# A nanobody interface on a bacteriocin transport accessory protein

The nanobody covers a surface of loops and helices on a bacteriocin transport accessory protein from Bacilli. This surface includes a leucine-rich patch with a polar rim, loops with exposed backbone, and the region around a Cys-Pro-Tyr-Cys motif.

Target sequence: MGIIKGNIETGGIKELHAKRLVSLLKSNKKYYLYIGFQECPYCRDFSETLREFSSNANLPIYYFNLNSGNSKLNESDKKFIEKVLNESVNLRGTPTFLKIEKKKIIAKFEGSQTTIRDLNDIN

Starting nanobody: EVQVVESGGGLVQPGGSLRLSCAASGFTFDSDSYLMAWYRQAPGNQHERVAIILGKSYKLYPDSVKGRFTISRDNAKNTGYLQMNSLKSEDTAVYYCARRVGDSSSRNYYDYWGQGTQVTVSS

The two are predicted to dock like this:
């Protein structure tokens, strides 16, 4: 059972591997970042809200799967991701949904109780 | 009923090592609880997260303990661990293992704490 039913790219959500996440985090782009993993029951609960939001989202939505491998990352990139997740995001659990603009976290929602209204309010 | 019990604390000299254990019952670390953390609290201070496992690939540490502390888990024993090396006097605190149970949307990802285990680093 996946976080997003069917193919990850269905509904305009694009899964990132760790190297592409590094590039995205260092960019000046505007986007949403969803952080979760497939075995997380709360992420599965959130997937319906996420799917509904994605149909009208005004920015790209990326998905970072915490259980995806990072063995091909060099040490510098691995440390960079860990520092961002720990310090900038203060990642405490999943699901976590972020709005990021030009390297700044504009909004952060934690947990499966995040509603479509919460997401539409930052759209 | 979900319970966690911390053990392995004690008195140690600066530069020494300790391994803390977090025995869990009423849940397993594999499918329901990939999120496990260690916190510490010294008298007069707020709790500080010193380690967290996020999914299978990410272990996060604040700068104060990075390189010295290592979080791990043994799913077969339903037990988490915190390996603490190169201990300093400022590491003196009660250490708690925290595990998220229940609804993640409560803004409190960690519902259960044990009684804690005292670590004292003193010459």
């Amino acid at each position: 059972m996946g976080i997003i039913k069917g193919n990850i790219e269905t509904g305009g959500i694009k899964e990132l591997h760790a190297k592409r996440l590094v590039s995205l985090l260092k960019s000046n782009k505007k986007y949403y970042l969803y952080i979760g993993f497939q075995e997380c029951p709360y992420c599965r609960d959130f997937s319906e809200t996420l799917r509904e939001f994605s149909s009208n989202a005004n920015l790209p939505i990326y998905y970072f799967n915490l259980n995806s491998g990072n063995s091909k990352l060099n040490e510098s990139d691995k440390k960079f991701i860990e520092k961002v997740l720990n310090e900038s995001v203060n990642l405490r659990g999943t699901p976590t949904f972020l709005k990021i603009e030009k390297k700044k976290i504009i909004a952060k929602f934690e947990g499966s109780q995040t509603t479509i209204r919460d997401l539409n309010d930052i759209n | 009923e979900v319970q966690v019990v911390e053990s392995g604390g004690g008195l140690v000299q600066p530069g020494g090592s300790l391994r803390l254990s977090c025995a869990a019952s009423g849940f397993t670390f594999d499918s329901d609880s990939y999120l496990m953390a260690w916190y510490r609290q010294a008298p007069g201070n707020q709790h500080e997260r010193v380690a967290i496992i996020l999914g299978k690939s990410y272990k996060l540490y604040p700068d104060s303990v990075k390189g010295r502390f290592t979080i791990s888990r043994d799913n077969a024993k339903n037990t988490g661990y915190l390996q603490m090396n190169s201990l300093k006097s400022e590491d003196t605190a009660v250490y708690y293992c925290a595990r998220r149970v229940g609804d993640s949307s409560s803004r409190n990802y960690y519902d259960y704490w044990g009684q804690g285990t005292q670590v004292t680093v003193s010459s």

Numbering is sequential along each chain, not by an antibody scheme, and residues are the binder's unless marked as the target's. At the start, CDR2 lies across target L66, L85 and L91, framework R49 hydrogen bonds to target N86, and CDR3 meets the target loop from R92 to T94.

Structures and outcomes are computed, not measured, with each replacement judged by how a prediction model scores the interface.

## CDR3 beside target Y42

The first design carries G102H, replacing a CDR3 glycine that only grazes target Y42. Predicted binding is essentially unchanged, and the starting design stays in place. The histidine rests against target Y42, hydrogen bonds to it through the backbone, and also bonds to target D45 and S112. Meanwhile Y109 trades target R92 and E110 for Y42, so gains and losses may cancel.

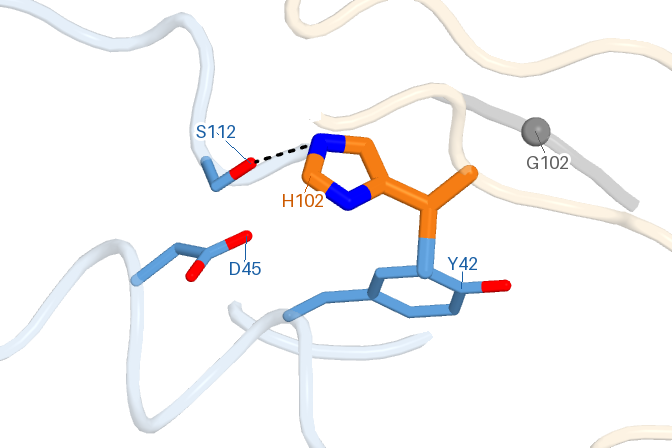
G102H with target Y42, D45 and S112, showing the old side chain in gray, the new one in orange and target residues in blue. Only one of the repeated predictions is pictured each time, with dashes for its possible hydrogen bonds; some don't hold up in repeat predictions, and the text doesn't count them.

G102W puts a larger ring in place of the same glycine. It is predicted to be tolerated, without clear benefit, and is not kept. The tryptophan contacts target Y42, G111 and Q113, with hydrogen bonds to Y42 and S112. The binder repositions, gaining a salt bridge from K66 to target E82 but losing packing at target I81 and R92, which again suggests an even exchange.

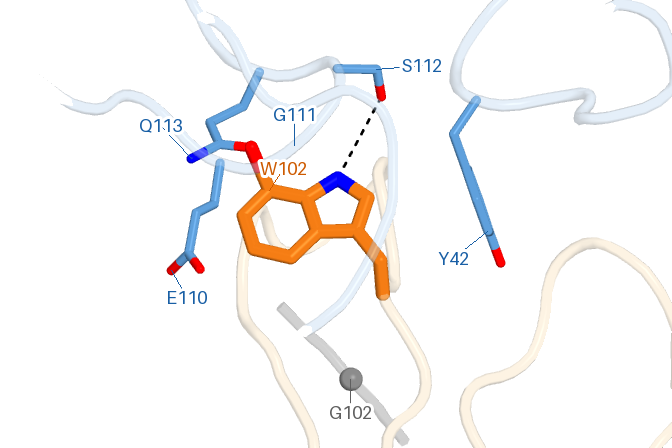
G102W with target Y42 and E110 to Q113, the old binder overlaid on the new pose.

## The leucine patch and the target loops

Y58F removes the hydroxyl from a CDR2 tyrosine that lies against target F64, L66 and I81. The replacement is predicted to stabilize the complex, and this becomes the best design so far. The phenylalanine sits among target L66, N70 and L85. A plain ring probably suits this largely nonpolar site because it has no hydroxyl that must shed water on burial.

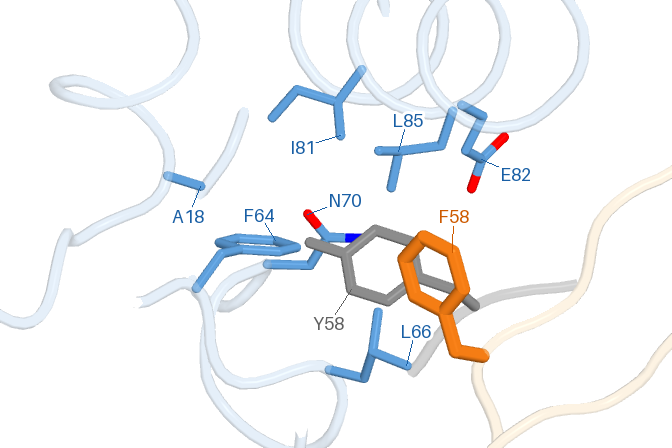
Y58F among target residues including F64, L66, N70, I81 and L85.

With F58 carried forward, R107Y replaces a CDR3 arginine in faint contact with target Q113. Predicted binding is weaker, so arginine stays. The tyrosine finds no lasting partner, and the binder settles differently. F58 gains target L73 and I81, but three contacts disappear: S33 with target P41, I52 with target R92, and the R49 hydrogen bond to target N86. Those losses may outweigh the added packing.

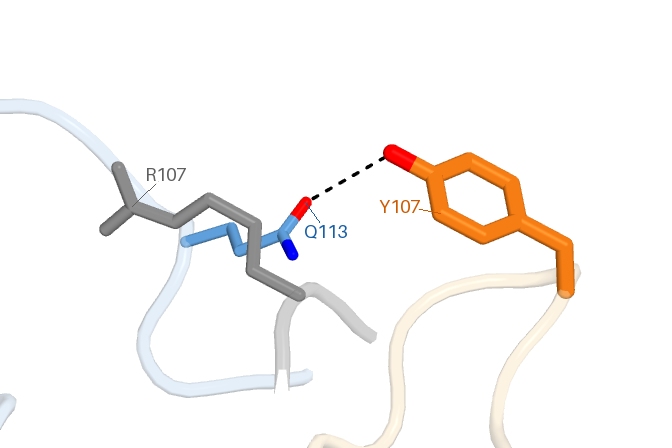
R107Y near target Q113, with the old binder superimposed on the new pose.

The next design pairs K56G in CDR2 with S105G in CDR3. The backbone of K56 hydrogen bonds to target N67, while S105 brushes target E110 and Q113. The pair is inferior by the score and is dropped. Both glycines make only light contact, the bond to target N67 is gone, and the binder moves, losing the same S33, I52 and R49 contacts. Extra loop flexibility could be responsible, though neither replacement can be blamed individually.

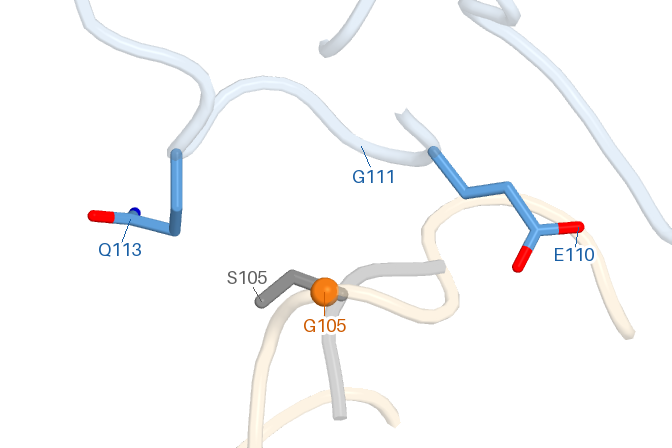
S105G beside target E110, G111 and Q113.

L60K puts a charge on a CDR2 position whose leucine nestles against target E82, L85 and N86. Predicted binding is greatly reduced, and leucine is retained. No reliable arrangement of the complex emerges, so new contacts cannot be assigned. Although target E82 offers an opposite charge, the site probably needs the branched, nonpolar surface of leucine more.

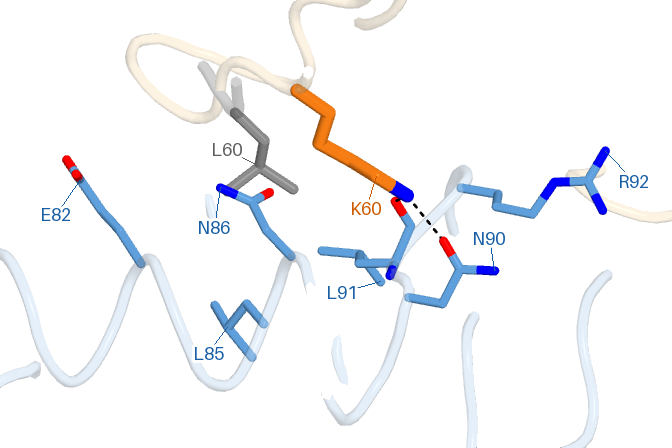
L60K with target residues including E82, L85, N86 and L91.

## CDR3 along target Y42 and Q113

G102V and R107W are made together. In the best design so far, the G102 backbone hydrogen bonds to target Y42, and R107 just reaches target Q113. The combination is predicted to be severely damaging and is set aside. In an altered pose, the valine meets target G93 and the tryptophan meets target E110. R49 loses its bond to target N86, F58 leaves target L85, and D63 loses a salt bridge to target K83. The cost plausibly comes from this disruption along the target helix, with each replacement's share unknown.

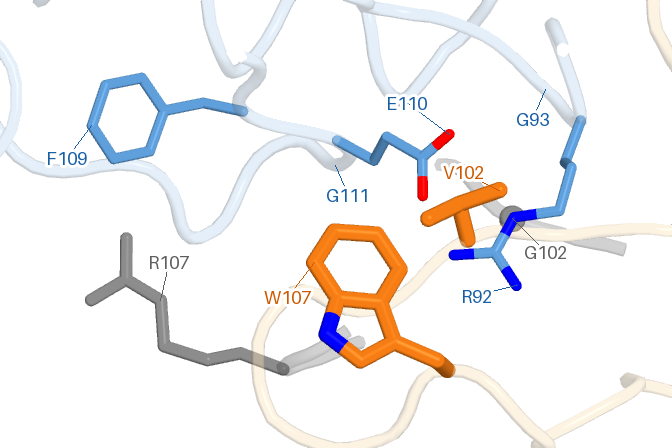
G102V and R107W with target R92, G93 and F109 to G111, the old binder overlaid on the new pose.

Another design combines G102Y, at the glycine bonded to target Y42, with N108R, at a CDR3 position lacking a consistent target partner. Predicted binding is reduced, and neither is adopted. The tyrosine lies against target P41 and hydrogen bonds to target D45, while the arginine stays unengaged. Y109 gains contact with target Y42 as D103 loses it. These contacts do not explain the decline, and bulk at 102 is a doubtful cause, since two other rings are tolerated in the starting design.

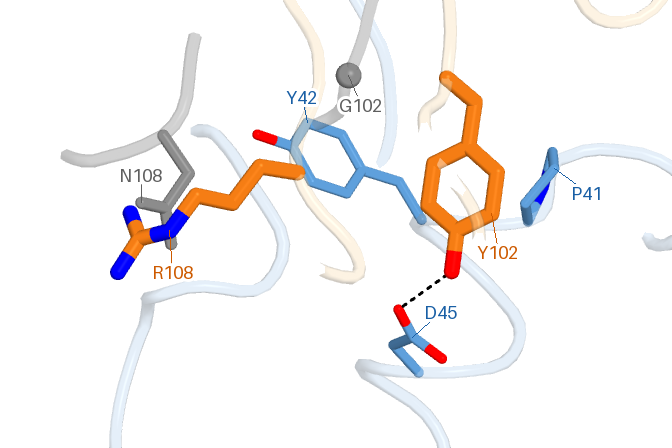
G102Y and N108R with target P41, Y42 and D45, the old binder superimposed on the new pose.

## CDR2 at target N67 and N86

G55L adds a side chain to a CDR2 glycine that skims target F37 and N67. It is predicted to destabilize the complex, so glycine remains. The leucine does fit against target F37, L66 and N67, but S33, I52 and R49 lose their respective contacts with target P41, R92 and N86. Filling this space seems to come at the expense of the fit elsewhere.

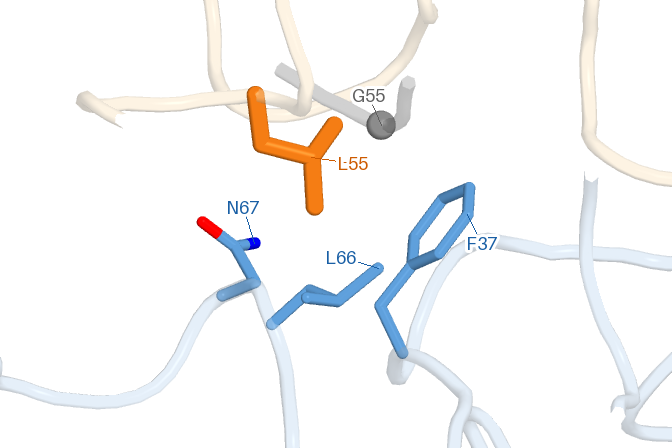
G55L beside target F37, L66 and N67.

Y61A removes the ring from a CDR2 residue in marginal contact with target N86. By the score, this design is inferior, and the tyrosine is kept. Alanine makes similarly light contact with target N86, yet F58 parts from target L85 and L54 from target L66, while other CDR2 contacts form. The ring may help by supporting the binder's own structure near the leucine patch.

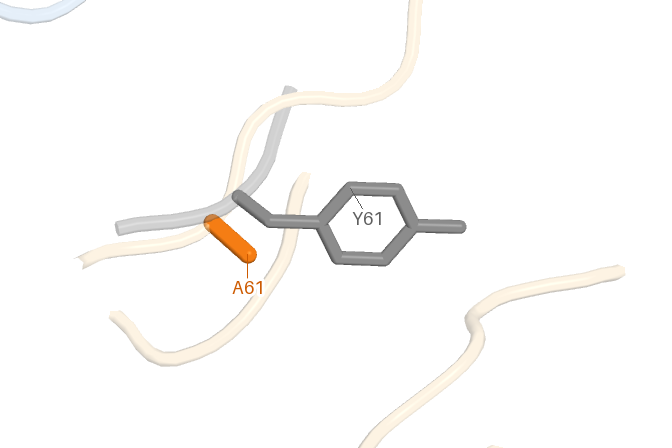
Y61A, with no target residue near enough to be drawn.

## CDR1 and its neighbouring loops

S33K replaces a CDR1 serine that sits against target P41. Predicted binding is weaker, and the design is not carried forward. The lysine lies along target E39 instead, without a salt bridge, and L54 loses target L66. A small side chain probably fits against the proline better than a long, flexible one.

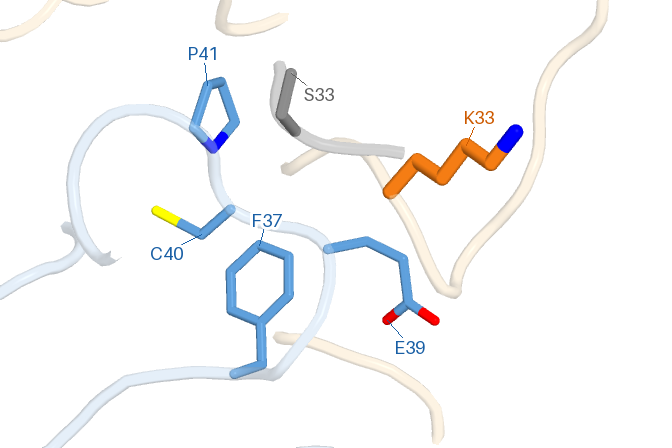
S33K with target F37, E39, C40 and P41.

L35Y enlarges a CDR1 leucine that, in the best design so far, only grazes target R92. Predicted binding is about the same, so the replacement is not taken up. The tyrosine covers target G93 and hydrogen bonds to both the backbone and side chain of target T94, while R107 gains a salt bridge to target D118. The new bonds may only repay the cost of taking polar groups out of water.

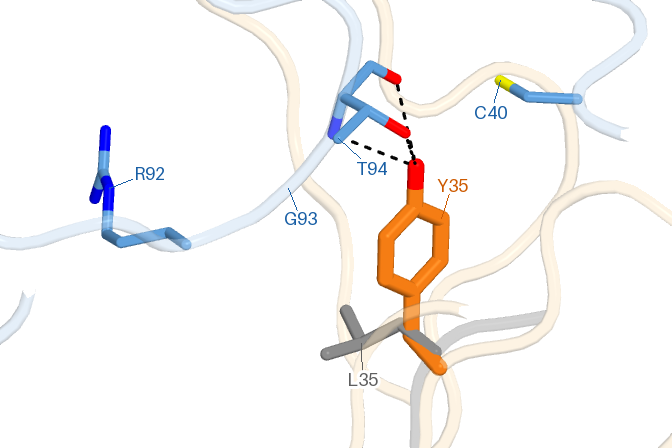
L35Y with target C40, R92, G93 and T94.

L35V shortens that same leucine near target R92. This is predicted to be advantageous, and V35 joins F58 in the best design so far. The valine only brushes target R92 and G93, while L60 gains target L91 and L54 loses target L66. A compact side chain may let the neighbouring surface seat better, although the contacts give no firm explanation.

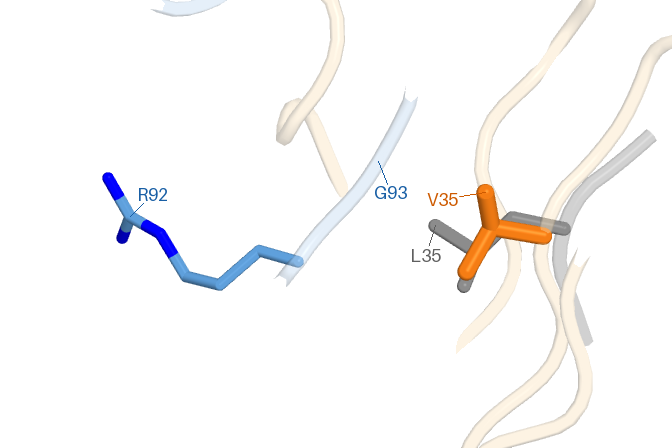
L35V beside target R92 and G93.

On that background, Y34D in CDR1 is combined with S104R in CDR3. Y34 has no persistent target contact, and S104 lightly meets target S112. Predicted binding is improved, and both are carried forward. The aspartate hydrogen bonds to target Y42. The arginine stretches over target P41 and Y42 and forms a salt bridge with target D45, despite the nearby positive charge of target R44. R107 also engages target S112. Holding the region of target Y42 with two loops is a likely reason, but neither replacement is tested alone.

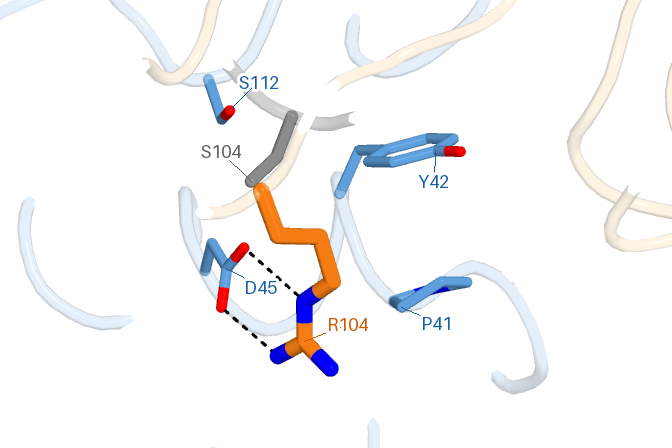
S104R with target P41, Y42, D45 and S112.

G55K and Y61N then alter CDR2 together. G55 skims target F37 and N67, and the Y61 backbone now hydrogen bonds to target N86. The pair is predicted to destabilize the complex greatly and is not kept. The lysine contacts target F37 and L66 and bonds to target N67, but K56 loses its own bond there and F58 leaves target N70. N61 retains only slight contact with target N86. Crowding at 55 and lost support at 61 would fit the G55L and Y61A results, though the two effects cannot be separated here.

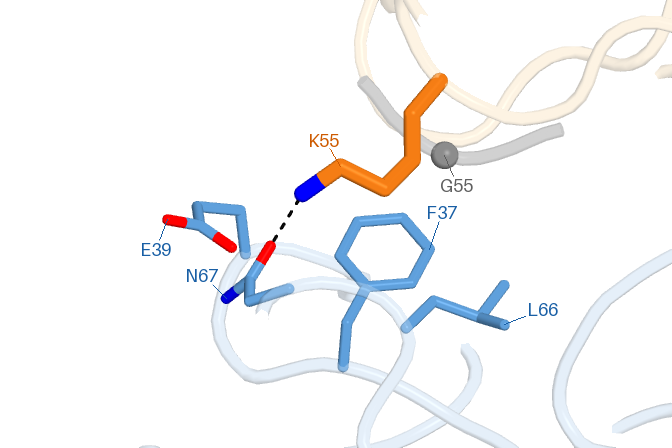
G55K with target F37, E39, L66 and N67.

## The whole interface

The best design overall carries Y34D, L35V, Y58F and S104R. Its predicted binding is much stronger than that of the start, and its interface is modelled with confidence.

Final nanobody: EVQVVESGGGLVQPGGSLRLSCAASGFTFDSDSDVMAWYRQAPGNQHERVAIILGKSFKLYPDSVKGRFTISRDNAKNTGYLQMNSLKSEDTAVYYCARRVGDRSSRNYYDYWGQGTQVTVSS

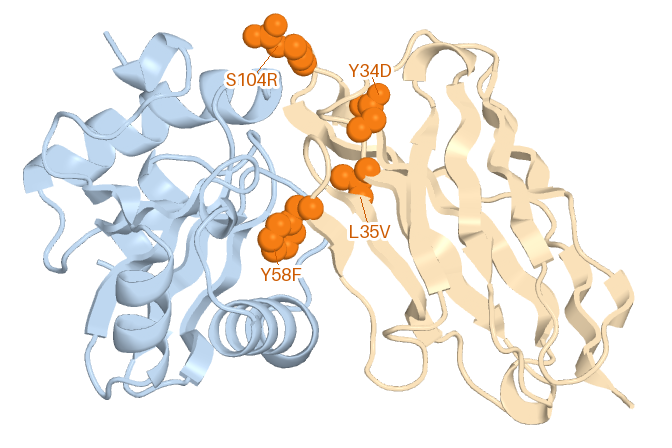
The final complex, with the target in pale blue, the binder in pale orange and side chains that differ from the start as orange spheres.

The predictions favor nonpolar CDR2 side chains over the target's leucines: phenylalanine at 58 against target L66 and L85, and leucine at 60 against target L85 and L91. Polar contacts surround them, with the K56 backbone bonded to target N67, and R49 and the Y61 backbone bonded to target N86. The R49 bond is lost in several inferior designs, although its own contribution is untested.

Around target P41, Y42 and D45, the predictions favor a small residue at 33, with aspartate at 34 and arginine at 104 as a pair. They also prefer compact valine at 35, glycine at 55, tyrosine at 61 and arginine at 107.

They argue against lysine at 60 or 33, long side chains at 55, aromatic rings at 107, and glycines at 56 and 105 together, and they show no advantage in enlarging 102. On this target, added local contacts often bring no predicted gain, particularly when established contacts elsewhere give way.